The target was the damage-inducible protein DinB from Flavobacterium.

Target sequence: MNLSEFLMPEFQHEMASTRKMLSALPEAELDFKPHEKAMSLAELANHLAEIPTWIPITLLQPELDFSTLNYTPTNYRTVAALLEAFDANVAEAQKLLQEAQNETFQEQWTMRNGETVYFTLPKMSVYRMFVMNHTIHHRGQMSTYIRSVGGKVPGMYGPTADEN

Starting minibinder: SDEKVQEMLDLFRREFEGEGEPFDSQGEGFEGFQELADILNDLTTEEIKEVARIIKDELGEEALKKFLAFDSMMMN

Predicted structure:
């Protein structure tokens, strides 16, 4: 079985569904937080747009090392900017997923800080946990945020039948 | 609270900056990572901002980048 061909329909569907959710973002409500321990709607939306960048991190590297990491969280505050970033991230991720060999998904991937190893997992597990499940988890949170501020939540799994 | 903020700072220094290592500590990578994530999830967003401010002021920009990356990855 070619794993990249098996995974691609799910990836494309979930990224398209995520794009619909980001498109529904009510820009006037970006500072909304449902609880003092919860991220703002802006933080959640930016996080959701950045998740596809984990695919090149997973597929092209054997590790993520905090001691050499150069990362600054994004803070886009418009639907247009979020979608532009998301689309670019998805396009790169899709290309790499398309090209990935079965052997790549079996390779080990390590999260570390210098000499301190936090975990080592197969790249397939990192893809499932930190990209796909993570996207779905936060997309579910975002639907609740949008509804809480009176916005309209797009259909995720049901409207595909209605859209035909 | 000030106590939760200080607990997070102490743990961050230990796990990310190599300070205050336990006398008997060996091979604590995953357990330390989980402890960081658990405490982070118990902080308010204002407490997280305070931690970030103190990390920047006391440990510098590189330590701040590590903290922000960790916070971003552990968002729930």
């Amino acid at each position: 079985m070619n794993l990249s061909e098996f995974l691609m329909p799910e990836f494309q569907h979930e990224m398209a569904s995520t794009r619909k959710m980001l498109s529904a973002l009510p820009e006037a409500e970006l500072d909304f937080k449902p609880h003092e321990k919860a991220m703002s709607l802006a933080e959640l939306a930016n996080h959701l747009a950045e998740i596809p960048t984990w695919i090149p991190i997973t597929l092209l590297q054997p590790e993520l090392d905090f001691s050499t990491l150069n990362y600054t969280p994004t803070n886009y505050r418009t639907v247009a900017a979020l979608l532009e970033a998301f689309d670019a991230n998805v396009a790169e991720a899709q290309k790499l997923l398309q090209e990935a060999q079965n052997e790549t998904f079996q390779e080990q991937w390590t999260m570390r800080n210098g000499e301190t190893v936090y975990f080592t997992l197969p790249k397939m597990s990192v893809y499932r946990m930190f990209v796909m499940n993570h996207t779905i988890h936060h997309r579910g949170q975002m639907s609740t945020y949008i509804r809480s501020v009176g916005g309209k939540v797009p259909g995720m799994y049901g409207p595909t039948a209605d859209e035909n | 609270s000030d106590e939760k903020v200080q607990e997070m700072l102490d743990l961050f220094r230990r796990e990310f900056e190599g300070e205050g290592e336990p006398f008997d500590s060996q091979g604590e990578g995953f357990e330390g990572f989980q402890e960081l994530a658990d405490i982070l999830n118990d902080l308010t967003t204002e407490e997280i901002k305070e931690v970030a401010r103190i990390i920047k002021d006391e440990l510098g920009e590189e330590a701040l980048k590590k903290f922000l990356a960790f916070d971003s990855m552990m968002m729930n």

Every structure and binding outcome here was predicted by computer, and none was measured.

## Candidate 1: D42L/L43F

We begin with D42L/L43F. The binder's D42 made a salt bridge and a backbone hydrogen bond with target K37, which L43 only grazed. This candidate came out behind in the prediction. It had no reliable placement on the target, so blaming the lost charge pair would be a guess. The starting design remained the parent sequence, our best so far.

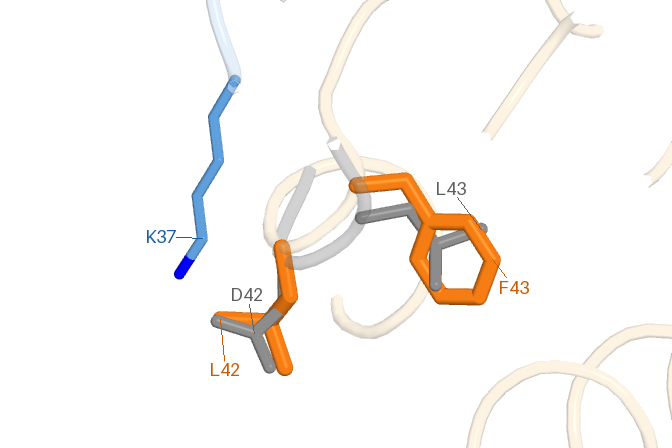
D42L/L43F laid onto the earlier design's pose beside target K37, with old side chains gray, new ones orange and target residues blue. Dashes in these pictures mark polar contacts in a single prediction; the text follows the consensus of the predictions, so the two can differ.

## Candidate 2: A69F

A69F enlarged an alanine in the binder's fourth helix that rested against target F66, L69 and Y71. The prediction put it far ahead, and it became the parent sequence. The ring kept those neighbors and also reached target W54 and L64, probably filling a hydrophobic pocket that alanine had left partly empty.

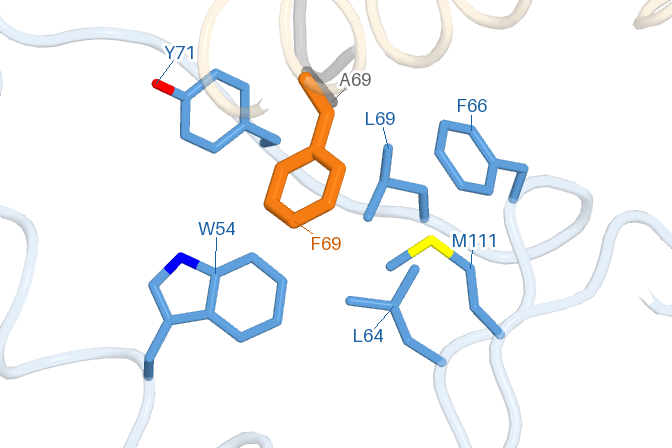
A69F among target W54, L64, F66, L69 and Y71.

## Candidate 3: E62K/M75R

Next came E62K/M75R. In the fourth helix, E62 brushed target L69. In the tail, M75 lay against target M39 and H47 and made a backbone hydrogen bond to H138.

The pair came out ahead, and both were kept. K62 met target S67 and hydrogen-bonded to its backbone, while R75 formed a salt bridge with target E43. Either new polar contact could explain the gain.

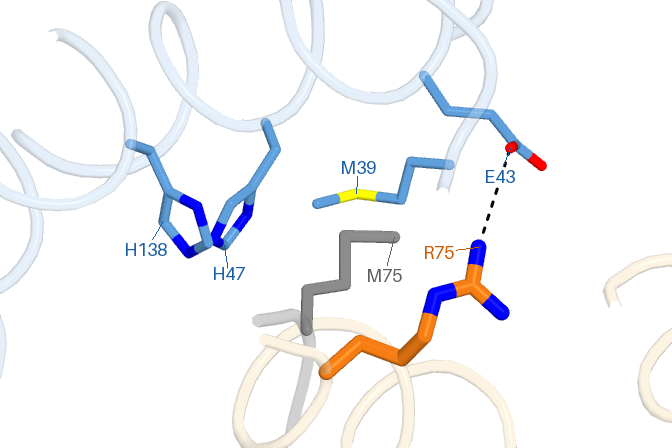
M75R near target M39, E43, H47 and H138.

## Candidate 4: F69E

F69E put an acid in place of the binder ring lying among target W54, L64, F66, L69 and Y71. It fell far behind in the prediction and was dropped. Glutamate no longer reached W54 or L64, and burying a charge among these nonpolar groups was probably costly.

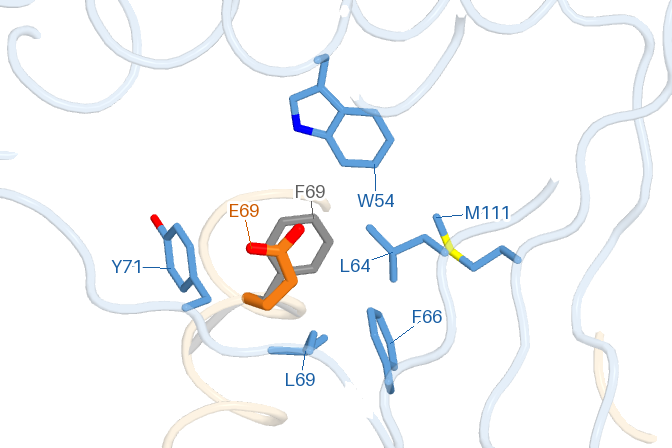
F69E among target W54, L64, F66, L69 and Y71.

## Candidate 5: E15V/S72R

E15V/S72R changed the first and fourth helices. E15 had a backbone hydrogen bond to target Y118, while S72 hydrogen-bonded to target E50, Y71 and, through its backbone, H47.

This candidate finished ahead and became the parent sequence. Both backbone bonds survived. V15 added nonpolar contact with Y118, and R72 lay along H47 and Y71 while forming a salt bridge with E50. Both changes made chemical sense, but neither was tested alone.

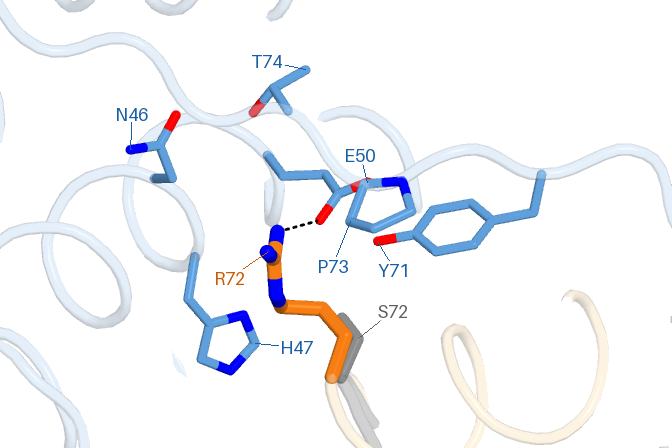
S72R beside target H47, E50 and Y71.

## Candidate 6: F69L/N76Q

F69L/N76Q changed the binder's ring in the W54 pocket and its last residue, which sat loosely by target M39, H137, H138 and Q141. The prediction was about level, so the parent sequence stayed. Leucine lost W54 but kept the other pocket contacts, and Q76 hydrogen-bonded to H137 and Q141. Perhaps leucine sufficed, or perhaps the tail offset a loss.

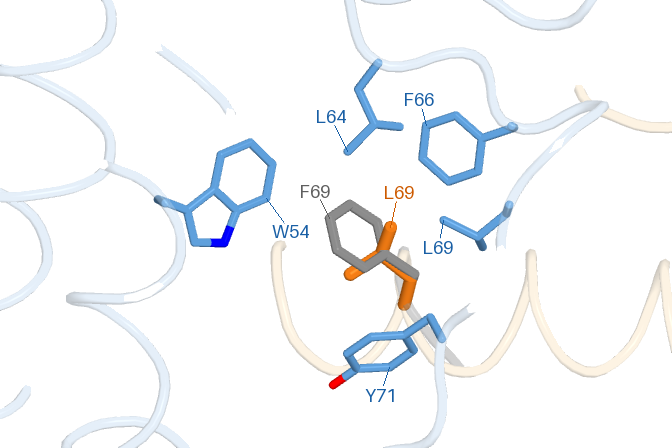
F69L among target W54, L64, F66, L69 and Y71.

## Candidate 7: K65Q

K65Q replaced a fourth-helix lysine that hydrogen-bonded to target N70. It came out roughly even and was not kept. Glutamine instead touched target Y71 and bonded to its backbone, apparently trading one polar contact for another of similar worth.

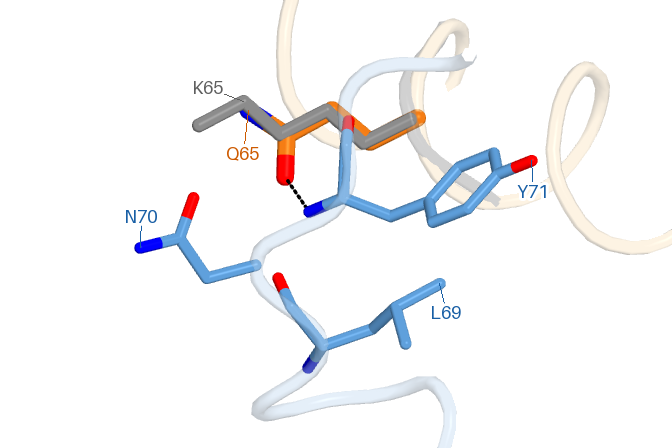
K65Q beside target L69, N70 and Y71.

## Candidate 8: F30Q

In the second helix, F30Q removed a ring that leaned on target Y118 and F119. The prediction hardly moved, and the parent sequence stood. Glutamine only skimmed those residues, which suggests that this aromatic contact contributed little.

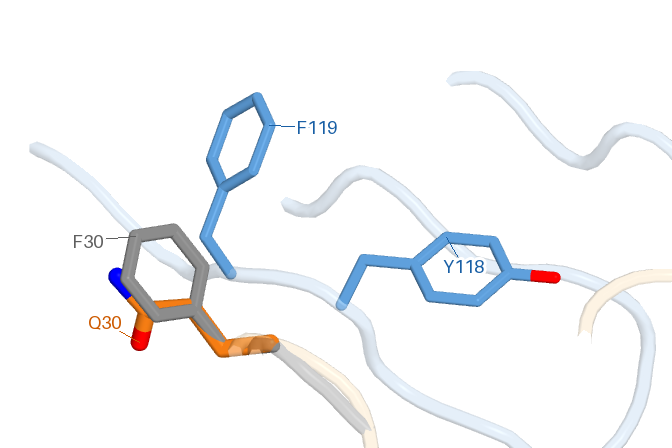
F30Q beside target Y118 and F119.

## Candidate 9: D42E/F69Y

D42E/F69Y lengthened the acid paired with target K37 and added a hydroxyl to the ring beside target W54. The result was about level, and neither replacement was retained. E42 preserved the salt bridge, while Y69 kept the pocket contacts and hydrogen-bonded to W54. Each seemed to do much the same job as its predecessor.

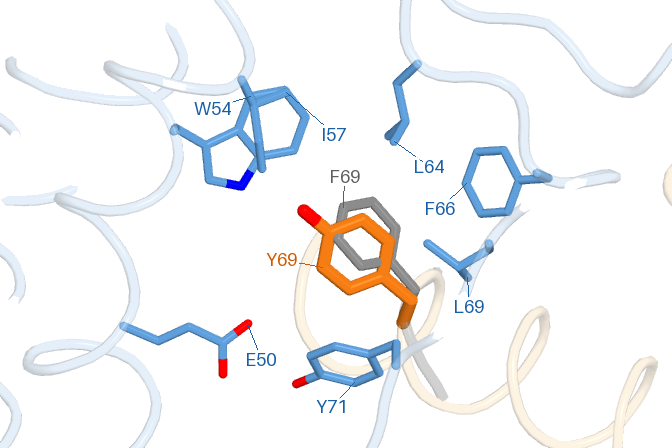
F69Y among target W54, L64, F66, L69 and Y71.

## Candidate 10: R72D/R75Y

R72D/R75Y removed the binder arginines paired with target E50 and E43, respectively. It came out behind and was set aside. Both salt bridges vanished, and D72, though hydrogen-bonded to target H47, put a negative charge near E50. Y75 found target M39 and H138. The poorer charge match probably outweighed these contacts, though we cannot divide the cost between the two positions.

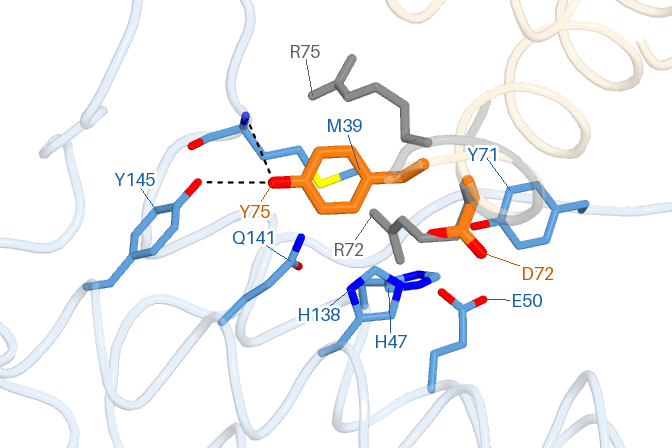
R72D/R75Y near target M39, H47, E50, Y71 and H138.

## Candidate 11: T45Y

T45Y altered a third-helix threonine that hydrogen-bonded to target K33 and shared a backbone-to-backbone bond with target E36. It roughly tied with the parent sequence, which stayed. Tyrosine lost the K33 hydrogen bond but rested against target K33 and E43. The backbone bond persisted, which may explain the tolerance.

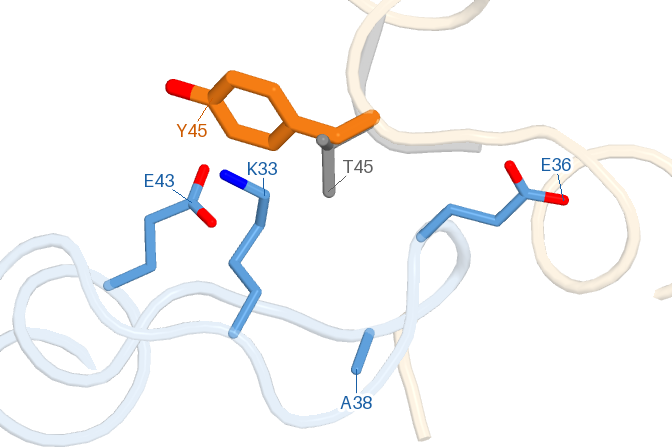
T45Y near target K33, E36, A38 and E43.

## Candidate 12: K66W

Back in the fourth helix, K66W replaced a lysine that lay against target F66 and hydrogen-bonded to target N113. The prediction placed it behind, so lysine remained. Tryptophan touched target F66, N113 and Y118 and hydrogen-bonded to Y118. But notice the neighbors: binder F16 lost its contacts with F66 and Y118, and binder K62 lost its bond to target S67. The bulky ring may have crowded out better interactions.

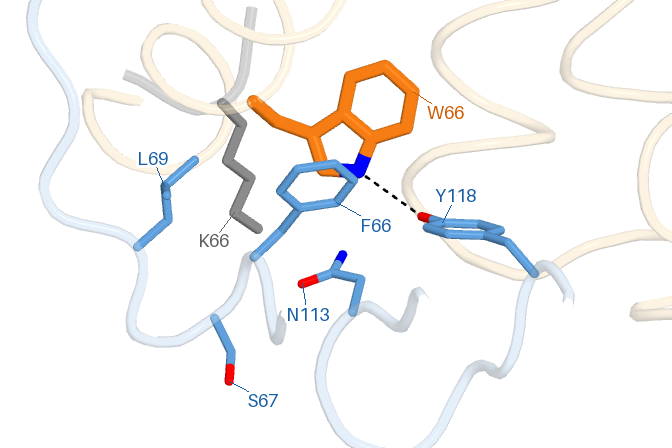
K66W near target F66, S67, N113 and Y118.

## Candidate 13: F69Y/F70M

F69Y/F70M changed the ring in the target's W54 pocket and its neighbor, which only brushed target F66. This pair landed behind and was discarded. Y69 again hydrogen-bonded to W54, M70 made no lasting target contact, and binder M73 lost target F130. Since tyrosine had been tolerated alongside D42E, suspicion fell on F70M. F70 might have supported the binder's own fold, but the contacts did not establish that.

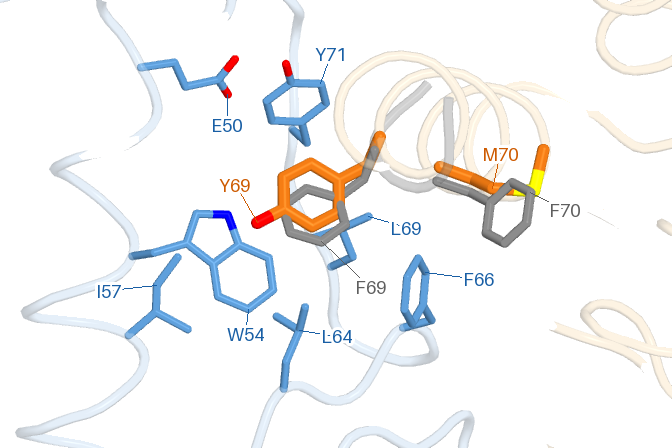
F69Y/F70M with target W54, L64, F66, L69 and Y71.

## Candidate 14: L43R/K62S

L43R/K62S replaced a loop leucine that grazed target K37 and the lysine bonded to target S67. It came out about even and was not carried forward. R43 remained peripheral, and S62 had no stable contact, so the S67 bond appeared dispensable here.

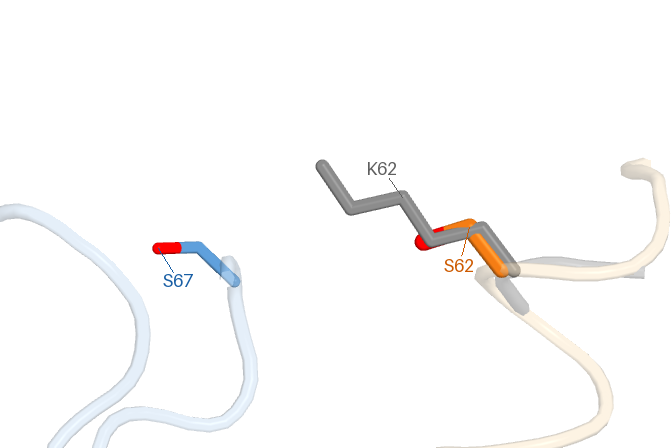
K62S near target S67.

## Candidate 15: G29A

G29A added a methyl group in the second helix, where glycine made only glancing contact with target V117 and Y118. It came out ahead in the prediction and entered the parent sequence. Alanine itself still scarcely met the target, though binder F16 now settled against target N113. Direct contacts explained little; alanine may have steadied the helix, as it often does in place of glycine.

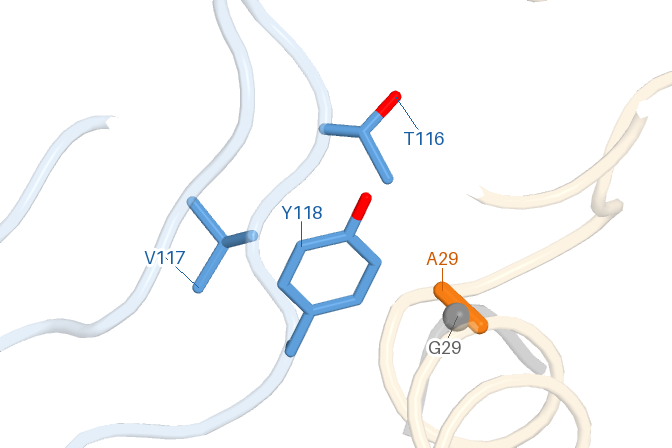
G29A near target T116, V117 and Y118.

## Candidate 16: F16R/L43F

F16R/L43F replaced the first-helix ring nestled against target F66, N113 and Y118, along with the leucine near target K37. The prediction left it far behind, and the parent sequence held. R16 kept only the backbone hydrogen bond to N113, while F43 hardly engaged K37. Lost aromatic packing was the likeliest cause, although L43F was never tested alone.

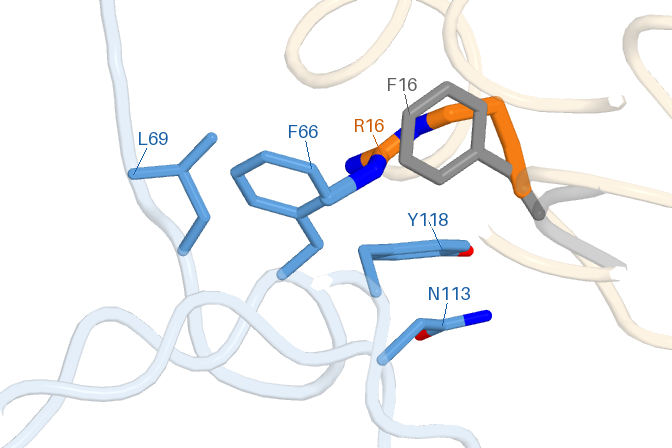
F16R near target F66, L69, N113 and Y118.

## What the predictions favored

The best design was candidate 15, which carried E15V/G29A/E62K/A69F/S72R/M75R and came out far ahead of the start, with a confidently predicted interface.

Final sequence: SDEKVQEMLDLFRRVFEGEGEPFDSQGEAFEGFQELADILNDLTTEEIKEVARIIKDELGEKALKKFLFFDRMMRN

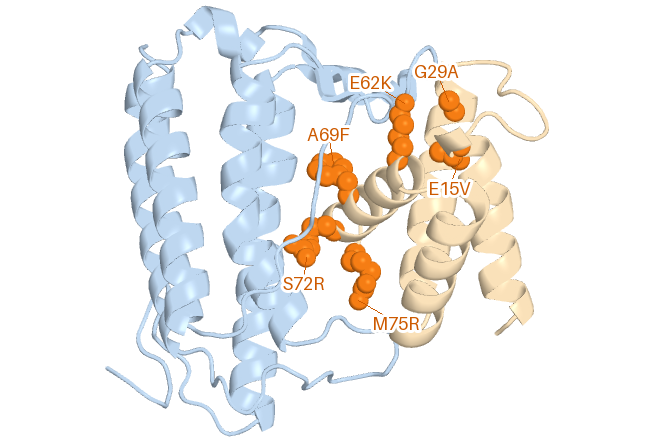
The final complex, with the target pale blue, the binder pale orange and side chains that differ from the start as orange spheres.

So what did this target want? The predictions most clearly favored a large hydrophobic side chain at binder position 69, facing target W54, L64, F66, L69 and Y71. Phenylalanine served well, and leucine and tyrosine each held level in a paired replacement. They also appeared to favor an aromatic ring at binder position 16, against target F66 and Y118, with lysine at 66 leaving it room.

Around that core, the favored designs matched charges: arginines at binder positions 72 and 75 faced target E50 and E43, and an acid at 42 faced target K37, though this evidence came from paired replacements. Alanine was preferred to glycine at 29, while binder positions 30, 45, 62 and 65 tolerated change. The predictions argued against an acid or a tiny side chain at 69, tryptophan at 66 and, less certainly, an acid at 72 or the loss of the binder's rings at 16 and 70.